# Shaping a minibinder against a bacterial NO VEIN C-terminal domain protein

The target is a bacterial protein containing a NO VEIN C-terminal domain. The site is mostly loops, with a few strand residues. It is rich in arginine, with small polar side chains and hydrophobic patches in between.

Target sequence: MKDPLDGLSVGALLNLHGQILARLREAKVLRSENNPAGDYTEWLLVQKLGLRLEPNSSKGFDAIDANGERIQIKGRRVTSRNTSRQLSVIRQLEEQPFDWLLAVIFDENWKVLRAMKLPWAAVTRYSTYRRHVNGHVLILRDHLLDDPSVQDITAQLSED

The starting design is an 82-residue minibinder: MHFDEDFENNREFLILLAEYYRERMREVGMPPEYVERPYQELLQMADEVDDNMPEDEFERLIDALERKYEGEIAEFERRRRQ

Here is the predicted structure of the unmutated complex.
Amino acid sequence: MKDPLDGLSVGALLNLHGQILARLREAKVLRSENNPAGDYTEWLLVQKLGLRLEPNSSKGFDAIDANGERIQIKGRRVTSRNTSRQLSVIRQLEEQPFDWLLAVIFDENWKVLRAMKLPWAAVTRYSTYRRHVNGHVLILRDHLLDDPSVQDITAQLSED
Amino acid sequence: MHFDEDFENNREFLILLAEYYRERMREVGMPPEYVERPYQELLQMADEVDDNMPEDEFERLIDALERKYEGEIAEFERRRRQ
């Protein structure tokens, strides 16, 4: 198969990039202007786990699962330029705004490297409060799976 | 002051830390020359930091910087009460 990008000018590549984003928005995969990892994570979890997304972002959680439990969703794409698995800041963790965190790490090609389901108590145990960002930071290290309350959900998000 | 910020990499994390402590030190009344030194030090660290450094190494760096600057603020406040 020939490279579909071969021979394209810088301007043509930028135009194609815009068309790709428009198509992904049309398919309802992307919902924001600047958060494709977060948007794709939400889309993927709805598709694979049947979550019901919460439209009101001020509620402190992103979705409800089939049992009515509150779900916070975090997704991050790692690349050769930035290999960190540090998730975006978790706000007001002490208020117990969710029952579970679903966290997904994608590789550069958007394949799932690791996905975990953590109860609120485990998020509290393994995250660190940082004053300058006013929230808790959790690094999704593989050894979190040594805690029996933490579930590896990678296979569920990988087809078959 | 409430800093409700997010970040994409270690560089941005350190820049936010620099801005946070500059504002904190100004708020407690530290002289401008004492405020500017930590700010420039943190910006230089942000300029040089490896976004791929081991996670535990970066966490230890941040812990140490927090202890350092919280300690400087606390010492300044202690002296002012005297």

Every structure here is predicted, and every change in binding comes from a computational assessment of those structures, with nothing measured. Each step modifies the current lead, the best design so far, and is compared with it.

## Helix 3 and the N-terminal loop

Step 1 pairs Glu55Thr with Glu70Tyr, which is predicted to make binding much weaker. Both positions lie in the binder's helix 3. In the lead, Glu55 hydrogen-bonds to target Ser84 and the backbone of target Arg85, and rests against target Ile139. Binder Glu70 forms a salt bridge with target Arg131.

The variant has no reliable bound structure. Removing acids that face a positive surface is a plausible cause, but we can't divide the blame between them.

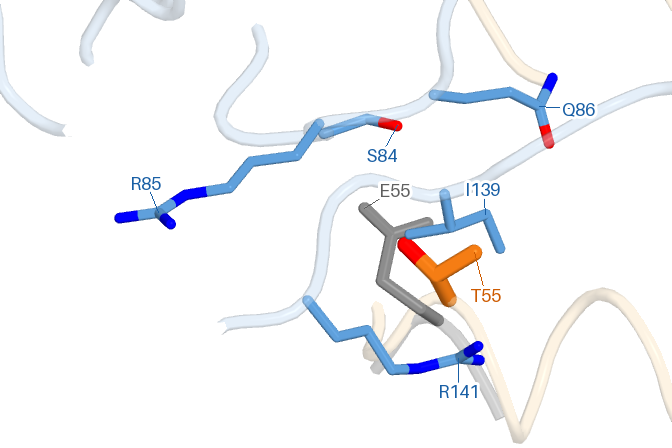
Glu55Thr overlaid on the earlier pose near target Ser84, Arg85 and Ile139, with the old side chain gray, the new one orange and target residues blue. Throughout, dashed lines are the polar contacts of just the one model drawn; some don't hold up in repeat predictions, and the text doesn't count them.

Step 2, Glu5Tyr, is worth a look because it leaves predicted binding about where it is. Glu5, in the binder's N-terminal loop, makes a backbone hydrogen bond to target Arg91, which the tyrosine only grazes. Binder Phe13 also loses its backbone hydrogen bond to target His132. The contacts don't explain why these losses cost so little. The lead stays.

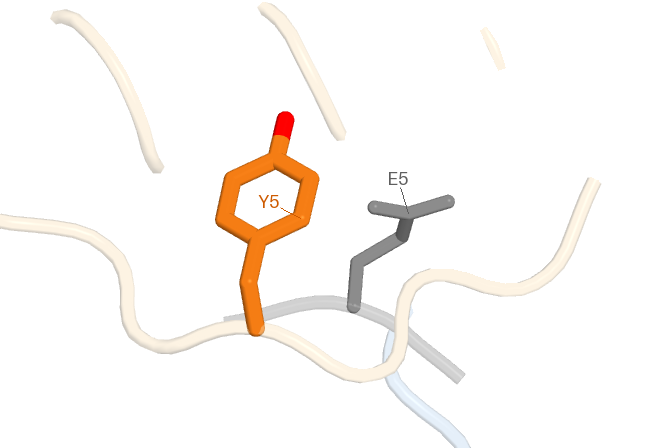
Glu5Tyr, with the old binder overlaid on the new pose and no target residue close enough to draw.

In step 3, the interface with Glu55Tyr is likely worse than that of the current lead. The tyrosine hydrogen-bonds to the backbone of target Thr83 and Arg85 and lies against target Ser84, Ile139 and Arg141. However, the hydrogen bond to Ser84 is gone, as is the negative charge. The added packing apparently cannot replace a carboxylate here, and the binder keeps Glu55.

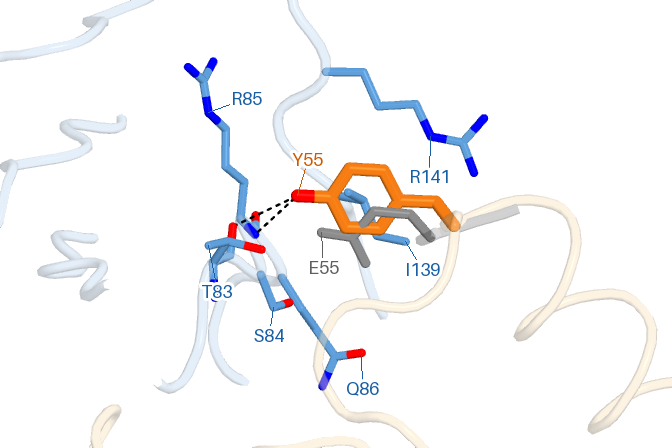
Glu55Tyr beside target Thr83, Ser84, Arg85, Ile139 and Arg141.

## Helix 1 and the residues before it

If the binder takes on Leu16Trp in step 4, its engagement with the target will likely be severely impaired. Leu16, in helix 1, only brushes target His132 and Val133, and with tryptophan there the model cannot place the binder with confidence. The large ring may crowd that target loop or disturb the binder's own packing. Light contact does not necessarily mean spare room, and leucine stays.

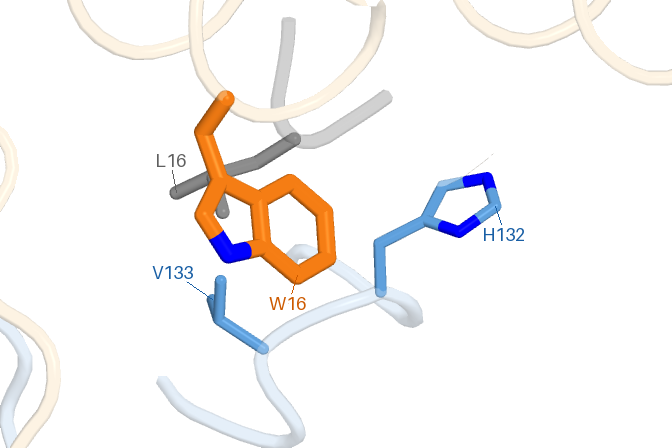
Leu16Trp next to target His132 and Val133.

In step 5, predicted binding by the Asp4Asn and Asn10Lys variant surpasses that of the current lead. Neither original residue holds a steady contact with the target. Now the binder's Asn4 settles against target Val89, while its Lys10, in helix 1, just reaches target Ser84. Elsewhere, binder Asp51 gains contact with target Asn82, while binder Phe7 and Phe13 lose their packing with target Gln86 and Arg130, respectively.

A neutral amide may sit more comfortably than a charge beside valine, but neither substitution is tested alone. Both go into the new lead.

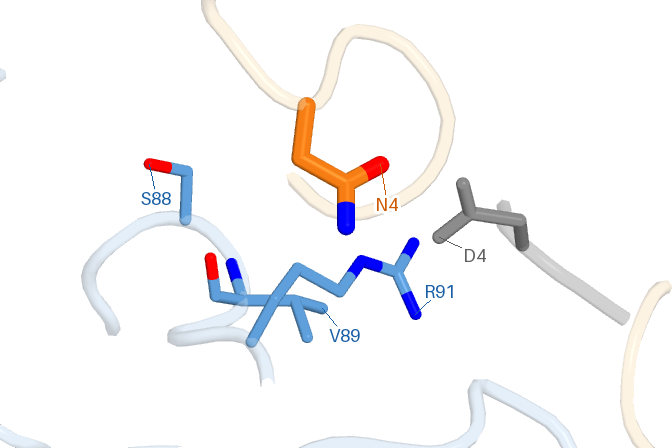
Asp4Asn near target Ser88, Val89 and Arg91, with the old binder overlaid on the new pose.

## Around target Asn82 and Ser84

When you put Asp51Asn into the binder in step 6, predicted affinity holds. This residue sits in the loop before helix 3, and both versions lean on target Asn82. They are nearly the same shape, so the contact seems not to need a charge. The lead keeps Asp51.

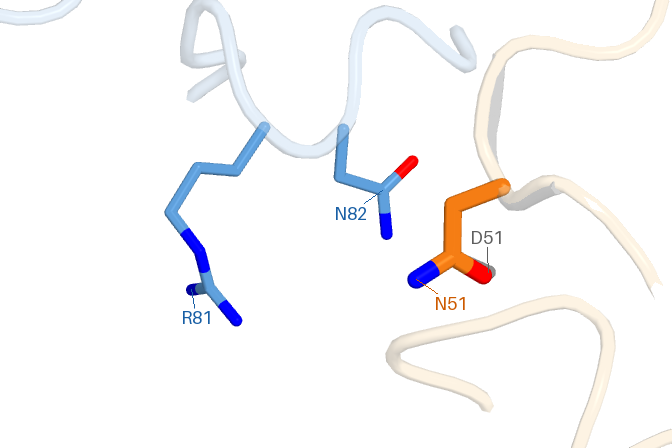
Asp51Asn alongside target Arg81 and Asn82.

Step 7, Glu55Lys, makes modelled binding far weaker. Where the glutamate hydrogen-bonds to target Ser84 and the Arg85 backbone, the lysine yields no trustworthy complex. Its positively charged tip cannot accept hydrogen bonds and may be repelled by the nearby target arginines. It is not carried forward.

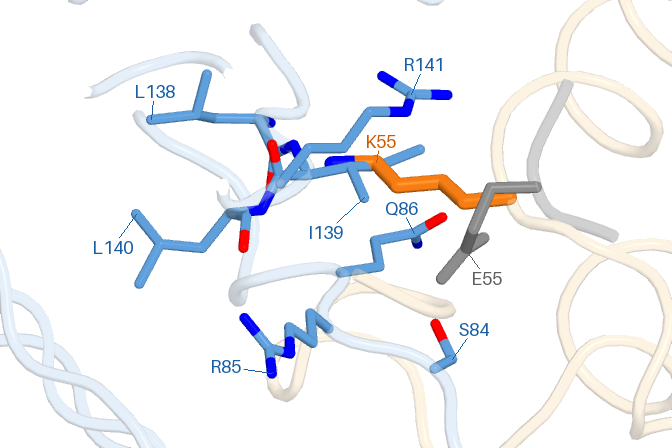
Glu55Lys overlaid on the earlier pose near target Ser84, Arg85, Ile139 and Arg141.

Step 8, Glu55Asp, deserves a look because it improves predicted binding. Aspartate keeps the hydrogen bonds to target Ser84 and the Arg85 backbone, along with the packing on target Ser84 and Ile139, while the binder shifts on the target.

The partners are unchanged, so they alone don't explain the gain. A shorter, less flexible side chain may hold the carboxylate in place at less cost. Together with the tyrosine and lysine results, this suggests the position favors a compact acid. Asp55 joins the lead.

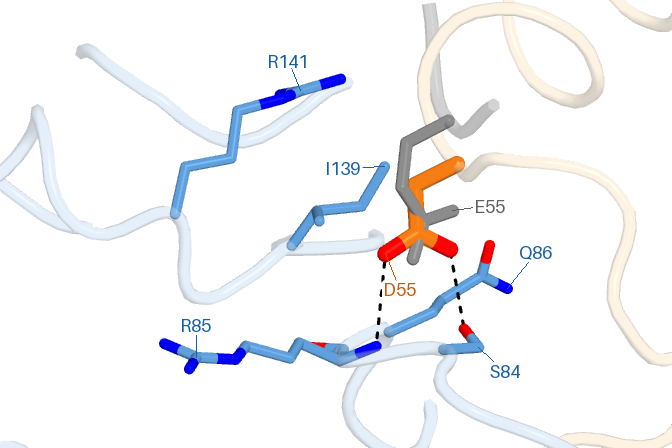
Glu55Asp with target Ser84, Arg85, Gln86, Ile139 and Arg141.

## Along the target's Arg131 to Val133 loop

Step 9 combines Glu5Gln and Phe13Ile, and the interface is likely much worse than the current lead's. Binder Glu5 by now only skims target Val89, and glutamine makes no lasting contact. In helix 1, Phe13 packs against target His132 and Val133 and makes a backbone hydrogen bond to His132. Isoleucine is left grazing target Gln86 and His132, and the binder moves.

Losing the broad aromatic face is the likelier cause, since position 5 tolerated tyrosine earlier, though this pair cannot prove it. Neither substitution is kept.

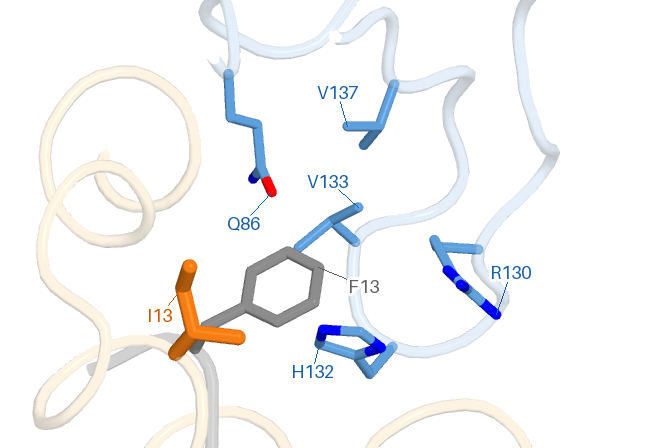
Phe13Ile among target Gln86, Arg130, His132, Val133 and Val137.

With Phe7Pro in step 10, the binder's engagement will likely be enhanced. Phe7 touches the target in the starting design but has no stable contact in the current lead. Proline nestles against target Val133. Its neighbor, binder Asp6, gains packing on target Ser88 and Val89 and a hydrogen bond to the Val89 backbone.

Proline restricts backbone motion, so it may hold the N-terminal loop in a shape that suits both contacts. This variant becomes the lead.

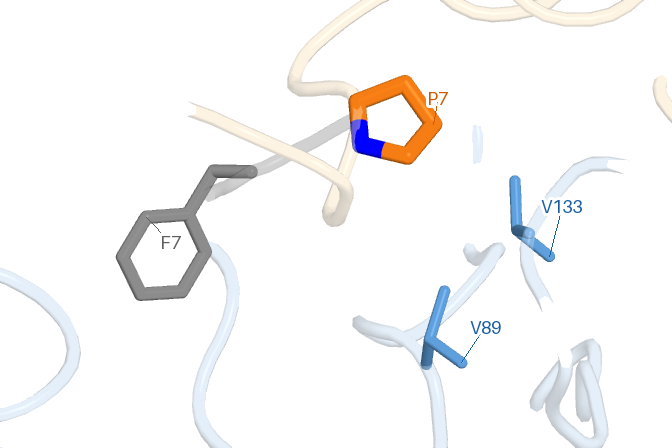
Phe7Pro near target Val89 and Val133, with the old binder overlaid on the new pose.

In step 11, computed binding by the Tyr20Leu variant trails that of the current lead. Both side chains reach from helix 1 to target Arg131 and His132, but in the variant binder Glu70 no longer packs against Arg131. A flat aromatic ring may support the arginine and histidine better than branched leucine does. Tyr20 stays.

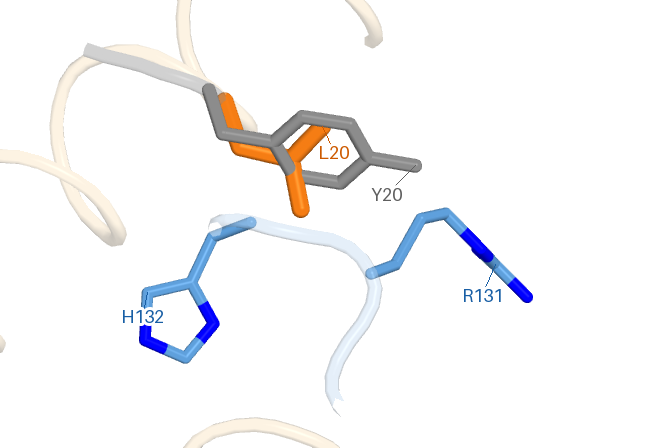
Tyr20Leu beside target Arg131 and His132.

## The N-terminus and the approach to helix 3

Put Met1Val and Asp51Asn into the binder together, as step 12 does, and predicted affinity is about the same. Neither residue at position 1 steadily touches the target, and Asn51 rests on target Asn82 as the aspartate does. Binder Asn52 adds a hydrogen bond to the Asn82 backbone, without an evident benefit. The lead is unchanged.

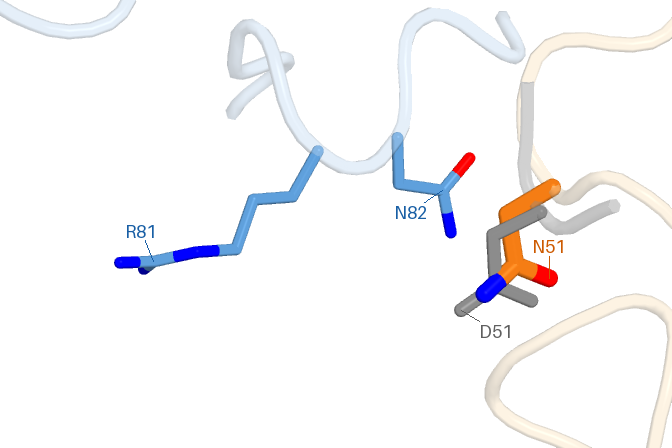
Asp51Asn near target Arg81 and Asn82.

Step 13, Met1Val alone, makes no real difference to predicted binding. The binder's first residue again has no settled contact, which probably explains the indifference. Binder Asn4 picks up a backbone hydrogen bond to target Arg91, but the lead keeps its methionine.

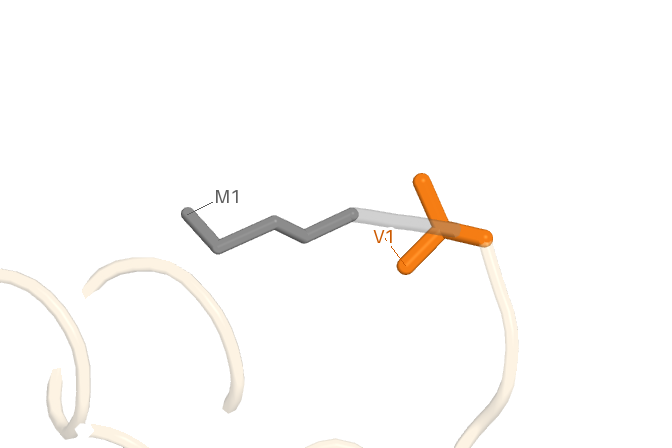
Met1Val, with no target residue near enough to be drawn.

Step 14, Asp51Pro with Asp56Val, merits a look because it sharply impairs predicted binding. Binder Asp51's packing on target Asn82 dwindles to light contact with Arg81 and Asn82. In helix 3, Asp56 forms a salt bridge with target Arg141, which valine hardly reaches. The binder shifts, and its Asp6 and Pro7 lose their hold on target Val89 and Val133, respectively.

Proline may distort the loop, the lost salt bridge may loosen the helix, or both. The pair is dropped.

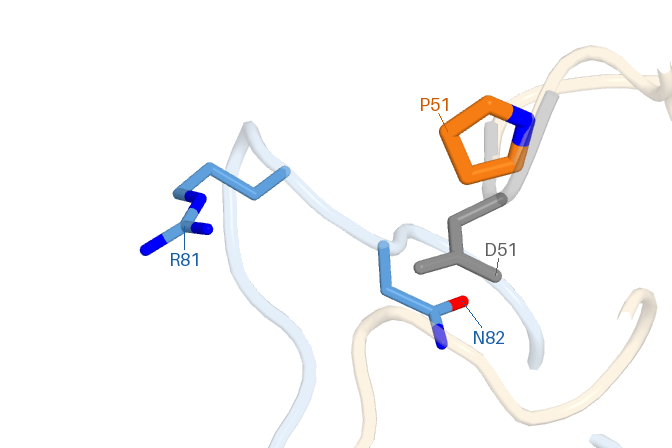
Asp51Pro next to target Arg81 and Asn82.

Step 15 tries Asp51Asn alone on the current lead, and the interface is likely about equal. Packing on target Asn82 gives way to glancing contact with target Arg81, Asn82 and Thr83, while binder Asn4 gains a backbone hydrogen bond to target Arg91. The charge at position 51 again looks dispensable, though Asp51 remains.

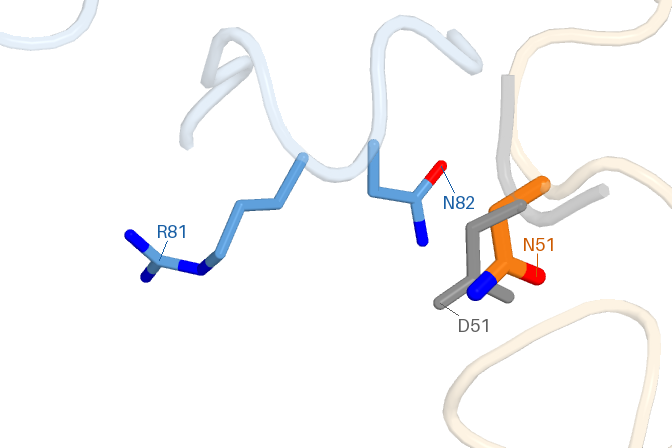
Asp51Asn with target Arg81 and Asn82.

## Helix 3 and the arginines it faces

If the binder takes on Glu59Gln in step 16, its engagement will likely be preserved. The glutamate's salt bridge with target Arg141 is exchanged for hydrogen bonds to target Gln86 and Arg130 and packing on target Ile139. An amide can both donate and accept hydrogen bonds, and the new contacts seem to offset the lost charge. The lead retains Glu59.

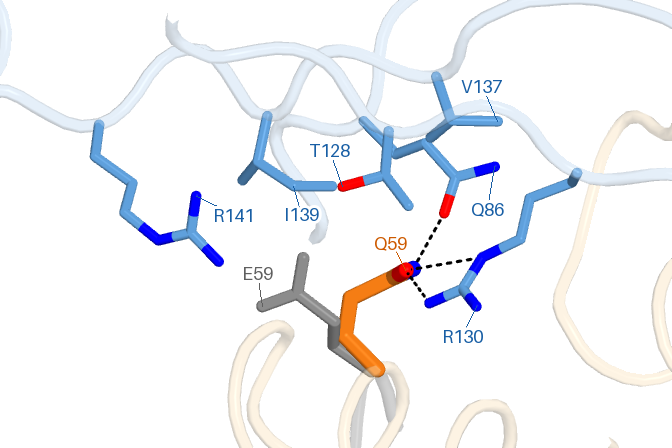
Glu59Gln among target Gln86, Arg130, Ile139 and Arg141.

In step 17, predicted binding by the Glu70Asp variant resembles that of the current lead. The shorter acid keeps the salt bridge with target Arg131 but no longer packs against it. Binder Tyr21 gains a hydrogen bond to that arginine, and binder Arg24 no longer brings a like charge close to it. These changes may roughly cancel, and Glu70 stays.

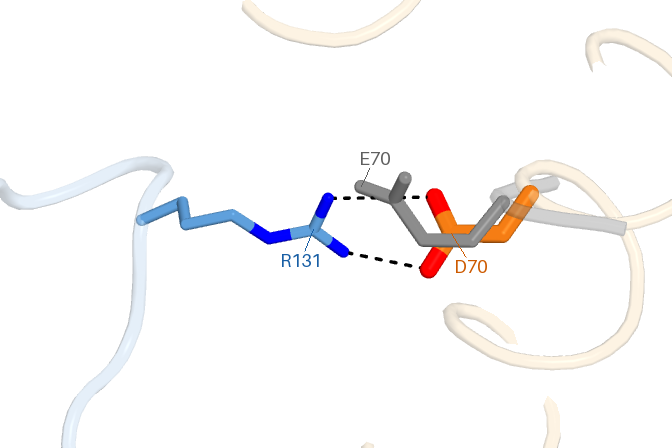
Glu70Asp facing target Arg131.

## What this target wants from a binder

The best design overall is the lead from step 10, carrying Asp4Asn, Phe7Pro, Asn10Lys and Glu55Asp. It is predicted to bind far better than the starting design, with a confidently modelled interface.

Its sequence is: MHFNEDPENKREFLILLAEYYRERMREVGMPPEYVERPYQELLQMADEVDDNMPDDEFERLIDALERKYEGEIAEFERRRRQ

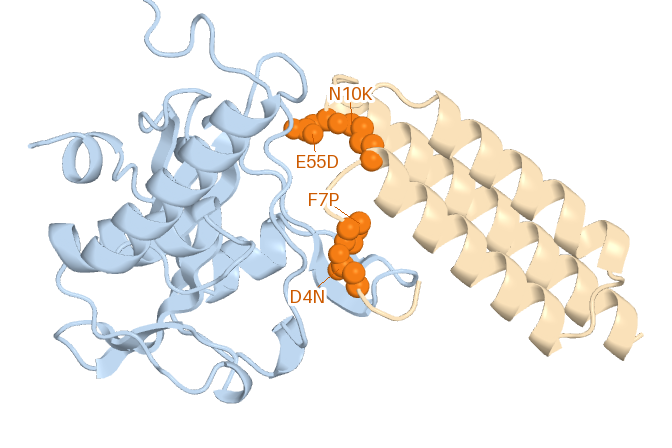
The final complex, with the target pale blue, the binder pale orange and side chains that differ from the start as orange spheres.

The predictions favor an acidic face on the binder's helix 3. Position 55 does best with aspartate, which hydrogen-bonds to target Ser84 and the Arg85 backbone. Binder Asp56 and Glu59 pair with target Arg141, Asp63 and Glu66 with target Arg130, and Glu70 with target Arg131. Position 59 also accepts glutamine, and position 70 aspartate. Just before the helix, binder Asn52 hydrogen-bonds to target Ser80 and Thr83, though it is never varied.

On helix 1, the predictions favor an aromatic ring at position 20, and probably at 13, against the target's His132 loop. In the binder's N-terminal loop, they favor proline at 7 against target Val133, with Asp6 on target Val89. Asn4 and Lys10 are supported only as a pair, while positions 1 and 5 tolerate some change and 51 takes either aspartate or asparagine.

The predictions argue against lysine or tyrosine at binder position 55, tryptophan at 16 and leucine at 20. They also disfavor Glu55Thr with Glu70Tyr, Glu5Gln with Phe13Ile, and Asp51Pro with Asp56Val, each judged only in combination.